# Side-chain changes in a minibinder against a DUF1134 domain-containing protein

The target is a DUF1134 domain-containing protein from Alphaproteobacteria: MRHICLAAAVLLAAPLAASADEISDSIEAALAAYNGGDVAGAKDELDYASQLLGQMKAQGMTDFLPPARDGWEREVDEPQSAAAFGGGVVAGATYTNGSDDVTVQLMADNAMVASMGAMFGSTAMMGSMGRLTRIGGEKFVSADGQITGFIGGRVLVQVSGSAPEAEKVAYLEMMDFDALKDF

The starting design is a 72-residue minibinder: GRVLLFLTRLYLEAVKFYFKNPLTEEQKKAWKKFMKEMYEDIKASKGDEEKLEKVFEKHSKKFEKLKKDVLQ

Backbone model:
């Protein structure tokens, strides 16, 4: 039932702005249910609003993925709420040029990412894990065909794939890490 | 030193697998439990390399078992 109402509202409204209106509606429904003594209904509406907010933030995160370079095609993953895995959002894309691929993955505001980022917390620790390099003003570790960085203590950035490291670095150099850490 | 990178890779691969594959409701429940256990074990290690090595070995085995269950 509630999914049918959500689907109908989404179908009738403009894309992202309609999702924001749905969030406000769900919060108001939760308050009304609570004021009427329906605790279970209030919780259901709050859980629903929380899911929509997670989707909205995840969709916004895809804007930080680099565009495809000339001669490459990009396939953007469906952005996901990581609510089931300690919070936050996940976004990513795969880039192909017919011979090689590059995968860029982002995970932000997640309890696991925060814990791992704290353990990555020094330049000396990062250098003990692989070749330390600076890309776009941020520190990354290159090892085992992957480039890994923790941006602003809150965003995990990982680049992988069959392409040479120079192609992976080129994709990272296109990113605006200052904007990403403020996301 | 490199165990934390291996754990980071394992975690991201597990998240990617969860979203990219059709899982039953029971499999989704098992994956959520697995991910929660991995997080708790990493946090409890407090960065100790020997503990992190054991955490990686434990959860790599669990990941492979869970993948087999989904892919069969």
């Amino acid at each position: 039932m509630r999914h049918i109402c959500l689907a109908a509202a989404v179908l009738l409204a403009a894309p992202l702005a309609a999702s924001a209106d749905e969030i406000s509606d769900s919060i108001e429904a939760a308050l009304a249910a609570y004021n009427g003594g329906d605790v279970a209904g209030a919780k259901d509406e709050l859980d629903y609003a929380s899911q929509l907010l997670g989707q909205m933030k995840a969709q916004g995160m895809t804007d930080f993925l680099p565009p495809a370079r000339d001669g490459w095609e990009r396939e953007v993953d469906e952005p996901q709420s990581a609510a089931a895995f300690g919070g936050g959002v996940v976004a990513g894309a795969t880039y192909t040029n017919g011979s090689d691929d590059v995968t860029v993955q982002l995970m932000a505001d997640n309890a696991m990412v925060a814990s791992m980022g704290a353990m990555f917390g020094s330049t000396a620790m990062m250098g003990s894990m692989g070749r330390l390099t600076r890309i776009g003003g941020e520190k990354f570790v290159s090892a085992d065909g992957q480039i890994t960085g923790f941006i602003g203590g809150r965003v995990l950035v990982q680049v992988s794939g069959s392409a040479p490291e120079a192609e992976k670095v080129a994709y990272l150099e296109m990113m605006d890490f200052d904007a990403l850490k403020d996301f | 030193g490199r165990v934390l990178l291996f754990l980071t890779r394992l975690y991201l691969e597990a998240v990617k697998f969860y979203f990219k594959n059709p899982l039953t409701e029971e499999q989704k429940k098992a994956w959520k439990k697995f991910m929660k256990e991995m997080y708790e074990d990493i946090k409890a290690s407090k960065g100790d390399e020997e503990k992190l090595e054991k955490v990686f070995e434990k959860h790599s085995k669990k990941f492979e078992k869970l993948k087999k269950d989904v892919l069969q």

The site is largely nonpolar. The target's helices supply Met112, Met116, Met119, Phe120 and Met129, its strands supply Val90, Met107, Thr148, Phe150 and Leu156, and its loops carry Phe85 and the acidic Asp77 and Asp144. Helix 1 of the binder makes most of the contacts, and helix 2 adds others. Every residue numbered 77 or higher belongs to the target.

All structures described here, and all gains, losses and neutral effects, are computational estimates rather than measurements. Each candidate is made from the baseline, the best design up to that point, and is compared with it.

## 1. Tyr11 to Asp

Tyr11, in binder helix 1, hydrogen-bonds to the backbone of target Phe85 and rests against Met107 and Met112. Predicted affinity after the change to Asp is greatly reduced, and the starting design remains the baseline.

Of those contacts, Asp11 keeps only Met112. New polar contacts from binder Arg9 to target Ala143 and Asp144 do not compensate. A short, charged side chain is probably a poor substitute for an aromatic ring among methionines.

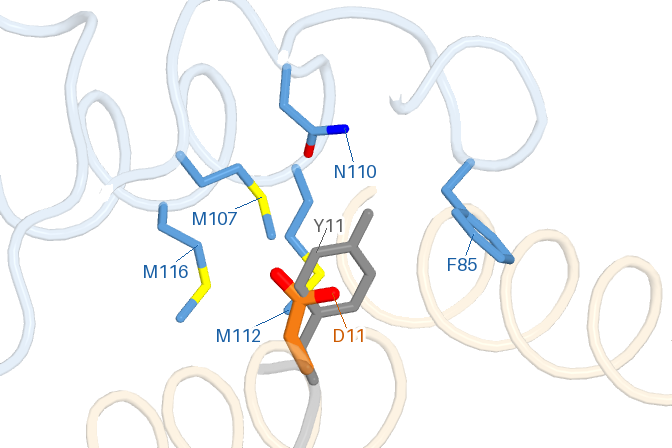
Tyr11 to Asp, with the old side chain in gray, the new one in orange, and target residues including Phe85, Met107 and Met112 in blue. These views use one predicted model apiece and draw its polar contacts as dashes; the text counts only contacts that most of the models share.

## 2. Thr8 to Ile

Thr8, in helix 1, touches target Met116 and Leu156. If it becomes Ile, binding is predicted to be better, and this candidate becomes the baseline.

Ile8 keeps both partners and adds Phe120, Thr148 and Phe150. Elsewhere in the binder, Ile42 gains Met116 and Leu5 loses Phe120. Replacing a hydroxyl with hydrocarbon plausibly suits this nonpolar patch, although the gain does not establish that the position requires the extra contacts.

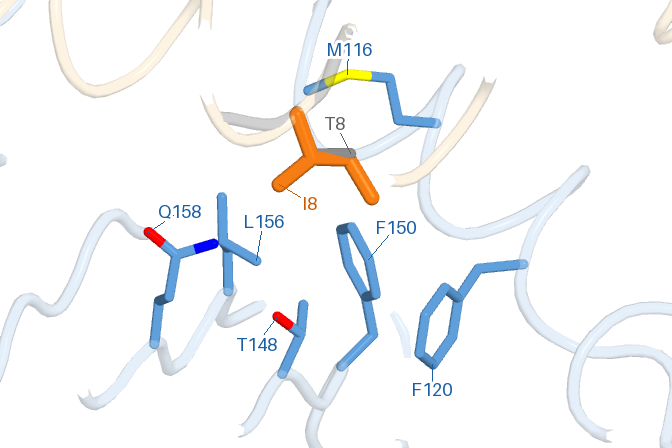
Thr8 to Ile, with target Met116, Phe120, Thr148, Phe150 and Leu156.

## 3. Ile8 to Arg

Ile8 lies between the target's helical Met116 and Phe120 and its strand residues Thr148, Phe150 and Leu156. Compared with the baseline, the binder carrying Arg here shows a large predicted loss of affinity. Ile8 is retained.

The candidate cannot be placed reliably on the target, so its contacts are unknown. The likely difficulty is fitting a long, charged side chain into mostly nonpolar surroundings.

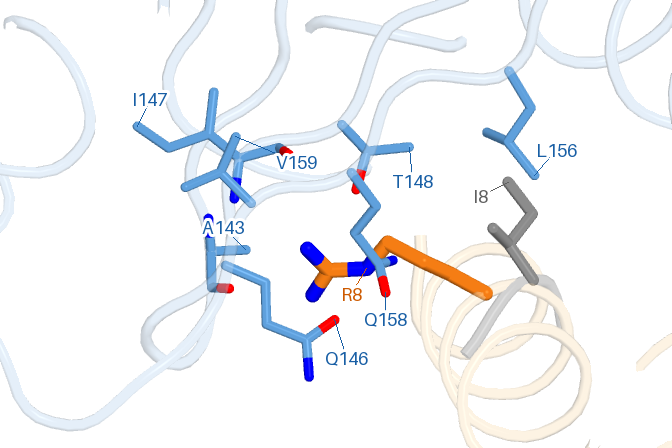
Ile8 to Arg, overlaid on the baseline's pose, with target Gln146, Thr148, Leu156 and Gln158.

## 4. Leu12 to Met

Leu12, in helix 1, meets the target's strands at Met107, Leu156 and Gln158. Computed affinity after the change to Met is essentially unchanged, and Leu12 stays.

Met12 holds Met107 and Leu156 and trades Gln158 for Gln105. The two side chains are similar in size and both nonpolar, which probably lets either cover this surface.

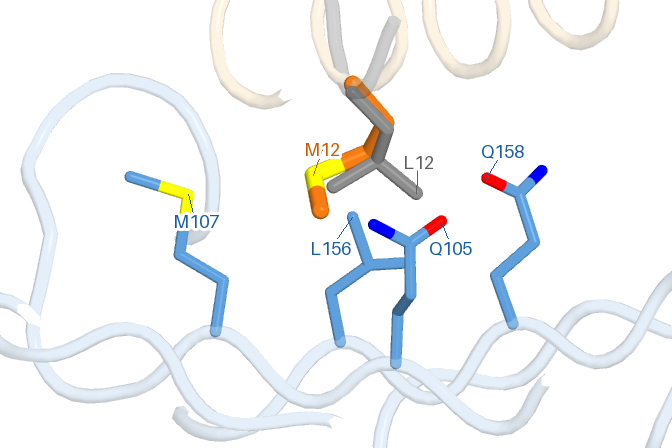
Leu12 to Met, with target Gln105, Met107, Leu156 and Gln158.

## 5. Phe19 to Gln

Phe19, late in helix 1, lies against the target loop residues Gln80 and Phe85. With Gln in its place, binding is expected to be much poorer, so the change is dropped.

Gln19 still reaches Gln80 but no longer meets Phe85. This suggests that a flexible polar amide cannot replace the broad nonpolar face that the ring offers the loop.

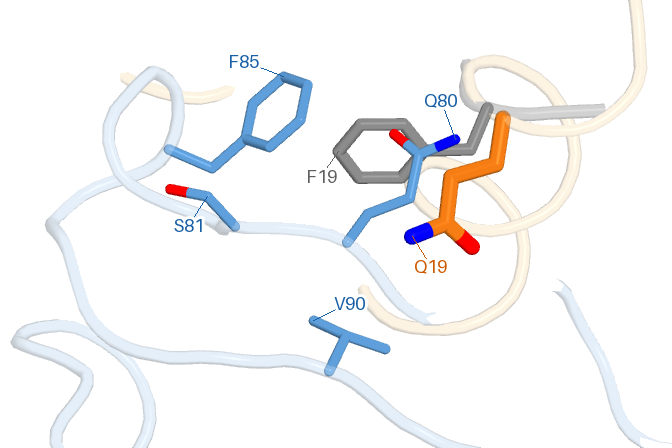
Phe19 to Gln, with target Gln80, Ser81, Phe85 and Val90.

## 6. Phe6 to Asn

Phe6, in helix 1, only grazes target Asp144. Relative to the baseline, the Asn6 binder shows no appreciable change in predicted affinity and is not carried forward.

Asn6 makes no lasting contact with the target. Binder Arg2 and Arg9 gain hydrogen bonds to the backbone of Met129 and Ala143, respectively, without evident benefit. Position 6 appears to contribute little to the interface.

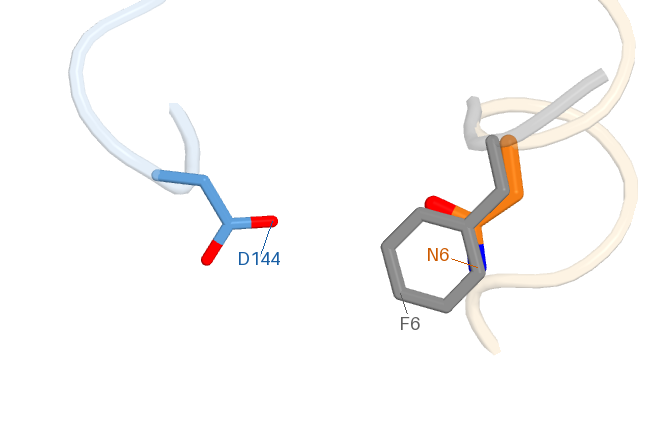
Phe6 to Asn, with target Asp144.

## 7. Met35 to Ala

Met35, in binder helix 2, contacts target Phe85. Modelled affinity after shortening it to Ala is about the same, and the baseline keeps Met35.

Ala35 still touches Phe85. Binder Tyr11 and Val15 also come into contact with that ring, while Phe19 loses it. The neighbouring side chains seem able to redistribute their packing around Phe85, which may offset the missing bulk.

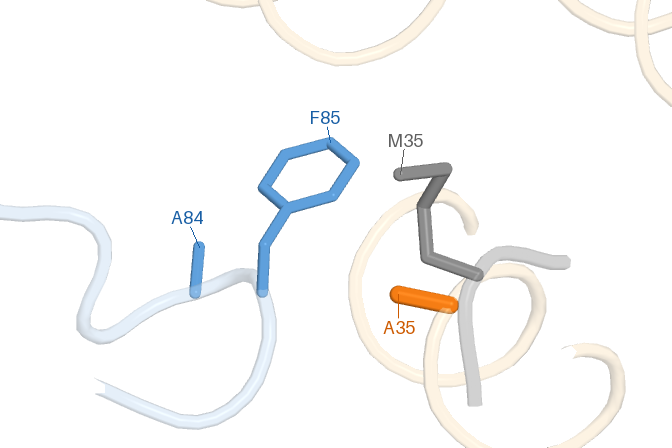
Met35 to Ala, with target Ala84 and Phe85.

## 8. Met38 to Val

Met38, in helix 2, sits against target Met112. If it is changed to Val, binding is predicted to be poorer. Met38 is kept.

Val38 maintains the Met112 contact, but binder Leu4 and Tyr11 both lose target Met116. Valine is shorter, branched at its beta carbon and less suited to helices, so it may disturb how the two binder helices settle together on the target.

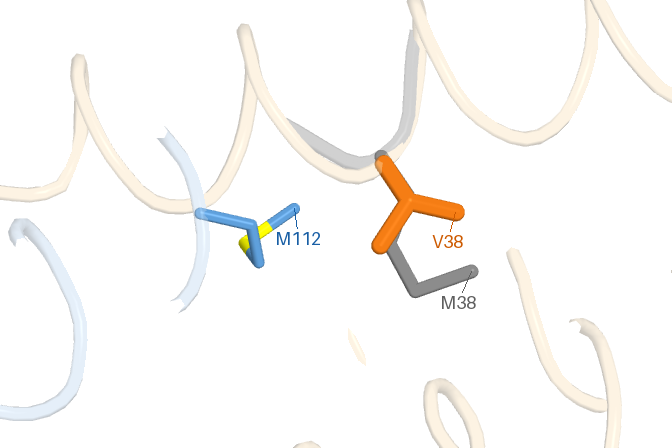
Met38 to Val, with target Met112.

## 9. Tyr39 to Trp

Tyr39, in helix 2, covers target Ala111 and Met112. Against the baseline, the binder carrying Trp shows a computed loss of affinity, and the change is set aside.

Trp39 has the same two partners. However, binder Met38 loses Met112 and Leu4 loses Met116 and Phe120, while Leu5 picks up Phe120 and Phe6 picks up Asp144. The larger ring may shift the surrounding packing without finding a new partner of its own.

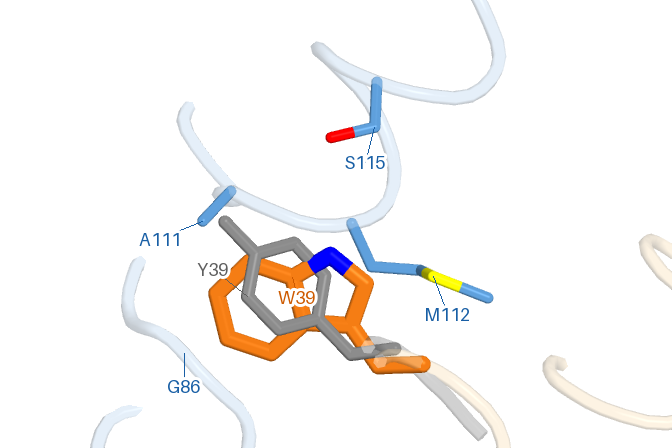
Tyr39 to Trp, with target Gly86, Ala111, Met112 and Ser115.

## 10. Ser45 to Trp

Ser45, in helix 2, makes only marginal contact with target Met119. Predicted affinity after the change to Trp is reduced, so Ser45 remains.

Trp45 now rests on Met119, but three helix 1 residues give up contacts: Leu4 with Phe120, Ile8 with Thr148, and Tyr11 with Met116. Bulk at the edge of the site apparently comes at the expense of the fit at its centre.

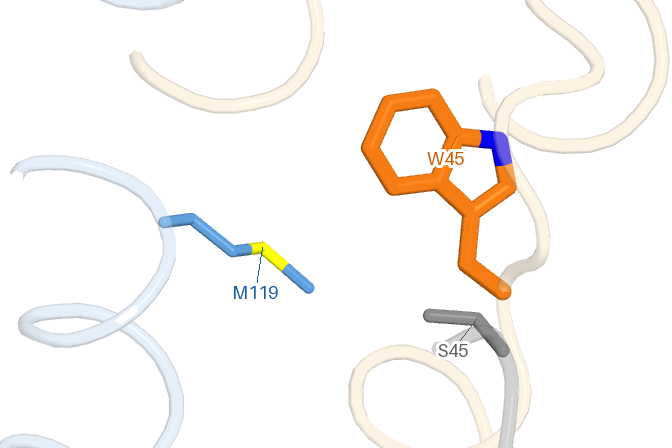
Ser45 to Trp, with target Met119.

## 11. Phe19 to His

Phe19 contacts target Gln80 and Phe85 from helix 1. If His replaces it, binding is expected to be poorer, and the baseline stands.

Like Gln before it, His19 keeps Gln80 and loses Phe85, and binder Tyr11 also parts from Met116. The penalty is milder than with Gln, perhaps because a flat ring partly mimics Phe even when it is smaller and more polar.

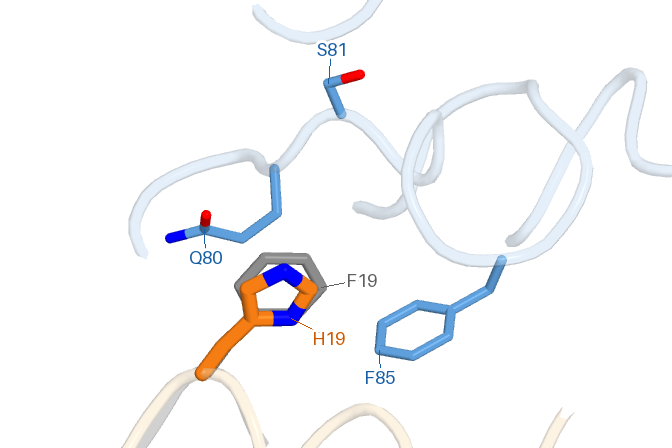
Phe19 to His, with target Gln80, Ser81 and Phe85.

## 12. Gly47 to Val

Gly47, in the binder loop after helix 2, just brushes target Met119. Compared with the baseline, the Val47 binder shows a loss of modelled affinity and is not adopted.

Val47 reaches Met119 and Met125, while binder Leu4 loses Met116 and Phe120 and Ile42 loses Met116. As at position 45, a peripheral gain accompanies central losses. The loop may also rely on backbone angles that glycine adopts more readily than valine.

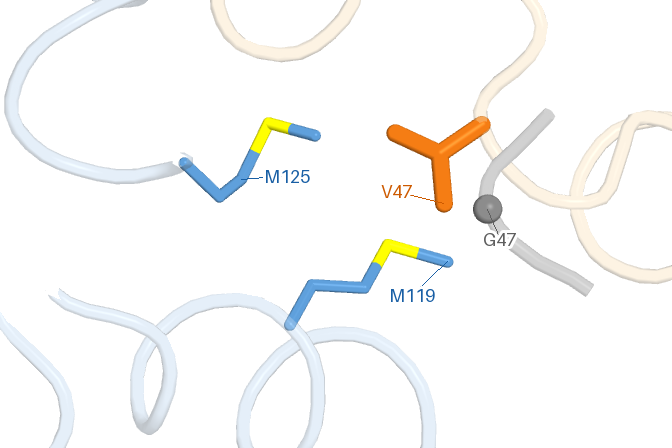
Gly47 to Val, with target Met119 and Met125.

## 13. Ile42 to Leu

Ile42, in helix 2, faces target Met112, Met116 and Met119. Predicted affinity after the change to Leu is improved. This candidate, carrying both Ile8 and Leu42, becomes the baseline.

Leu42 keeps those methionines and adds Ser115, although binder Leu4 loses Met116 and Tyr11 loses a hydrogen bond to Asn110. Leucine branches farther from the backbone and favors helices more than isoleucine does, so the gain plausibly reflects a better shape at the same volume.

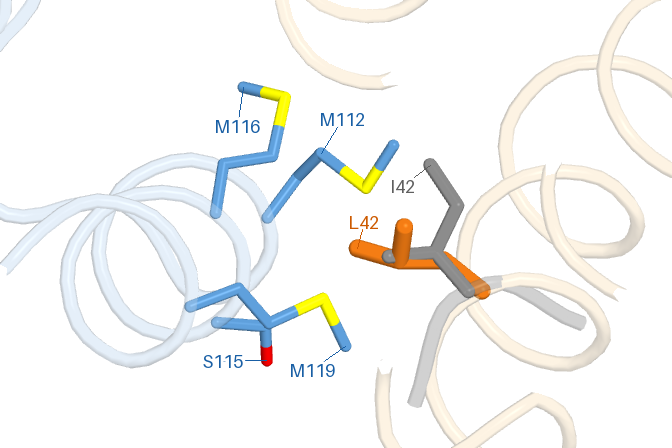
Ile42 to Leu, with target Met112, Ser115, Met116 and Met119.

## 14. Met35 to Tyr

Met35, in helix 2, still leans on target Phe85 in the new baseline. If it becomes Tyr, binding is predicted to be comparable, and Met35 stays.

Tyr35 hydrogen-bonds to the Phe85 backbone and touches Phe85, Gly86 and Met112, while binder Leu42 loses Ser115. The added contacts bring no clear advantage. With Ala, Met and Tyr faring alike, this position appears tolerant of size.

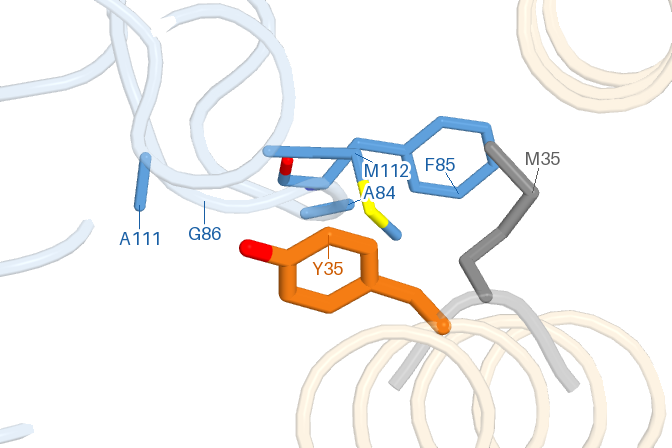
Met35 to Tyr, with target Phe85, Gly86 and Met112.

## 15. Leu7 to Phe

Leu7, in helix 1, has no persistent contact with the target. Relative to the baseline, the binder carrying Phe shows essentially no change in computed affinity. Leu7 is retained.

Phe7 extends to target Met112 and Met116, but binder Met38 loses Met112. The ring may simply take over surface that the binder already covers.

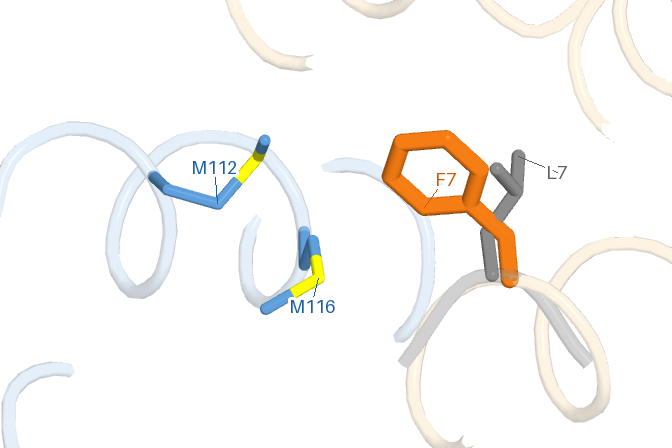
Leu7 to Phe, with target Met112 and Met116.

## 16. Leu7 to Met

The same Leu7, which lacks a steady target partner, is here replaced by Met. Expected affinity after this change is about the same, and the baseline is unaltered.

Met7 only skims target Met112 and Met116. Taken with the Phe result, this suggests that position 7 accepts several nonpolar side chains, whether or not they reach the target.

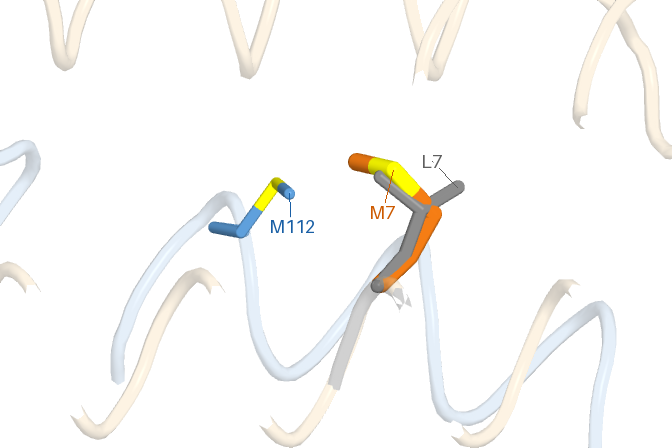
Leu7 to Met, with target Met112.

## 17. Ile8 to Ser

In the current baseline, Ile8 of helix 1 contacts target Met116, Thr148, Phe150 and Leu156. If it is changed to Ser, binding is predicted to be comparable. Ile8 stays in place.

Ser8 keeps only Met116, and binder Leu12 loses Leu156. Meanwhile Leu4 regains Met116, Tyr11 regains its hydrogen bond to Asn110, and Arg9 bonds to the Ala143 backbone. These gains may compensate, but the contacts do not fully explain why Ser matches Ile here when Ile outperforms Thr in the starting design.

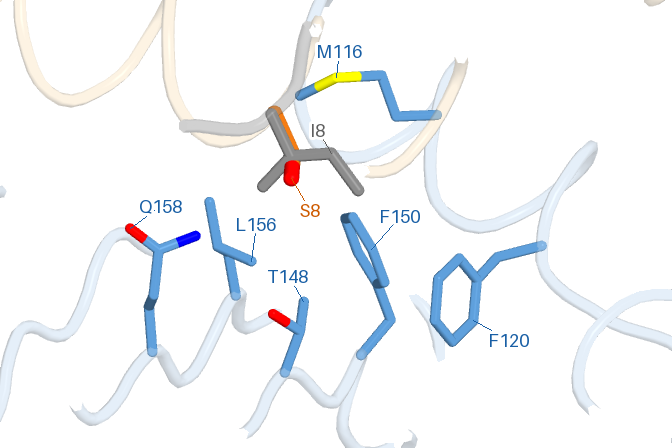
Ile8 to Ser, with target Met116, Thr148, Phe150 and Leu156.

## 18. Lys43 to Val

Lys43, in helix 2, lies at the limit of contact with target Ser115. Compared with the baseline, the Val43 binder shows no real change in predicted affinity, and Lys43 is kept.

Val43 meets Ser115 just as lightly. Neither the charge nor the length of the side chain seems to matter much at this fringe position.

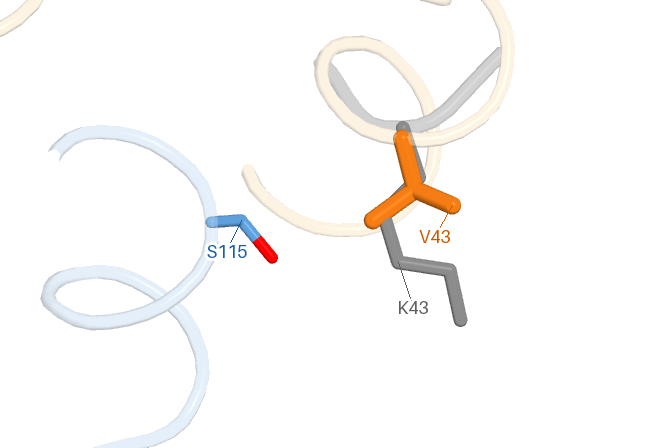
Lys43 to Val, with target Ser115.

## The final design and what the predictions favor

The best design carries Thr8 to Ile and Ile42 to Leu, and is predicted to bind far better than the starting design, with a confidently modelled interface. Its sequence is: GRVLLFLIRLYLEAVKFYFKNPLTEEQKKAWKKFMKEMYEDLKASKGDEEKLEKVFEKHSKKFEKLKKDVLQ

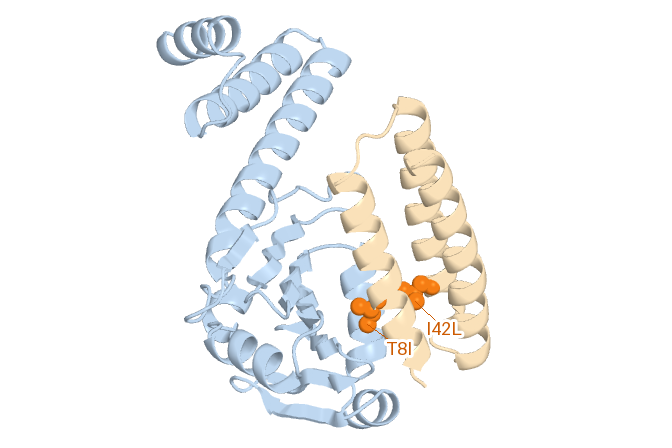
The whole final complex, with the target in pale blue, the binder in pale orange, and the side chains that differ from the start as orange spheres.

The predictions favor a continuous nonpolar face on binder helix 1. Leu4 and Leu5 meet the region around target Met129, Ile8 bridges Met116 and the strands, Tyr11 spans Met107, Met112 and Met116, and Leu12 and Val15 cover the strands around Met107. Position 11 strongly prefers Tyr to Asp, and position 19, beside target Phe85, prefers Phe to either His or Gln. At position 8, Ile improves on Thr, though Ser is comparable once Leu42 is present. Position 12 accepts Leu or Met. Salt bridges from binder Arg2 to Asp144 and from Lys20 to Asp77 flank this face, but no candidate tests them directly.

On helix 2, the predictions favor side chains shaped to the target's methionines: Met over Val at 38, Tyr over Trp at 39, and Leu over Ile at 42. Binder positions 6, 7, 35 and 43 tolerate the changes tried. The features to avoid are charge at positions 8 and 11, polar replacements at 19, and added bulk at 45 and 47, where new contacts at the rim come with lost central packing and weaker predicted binding.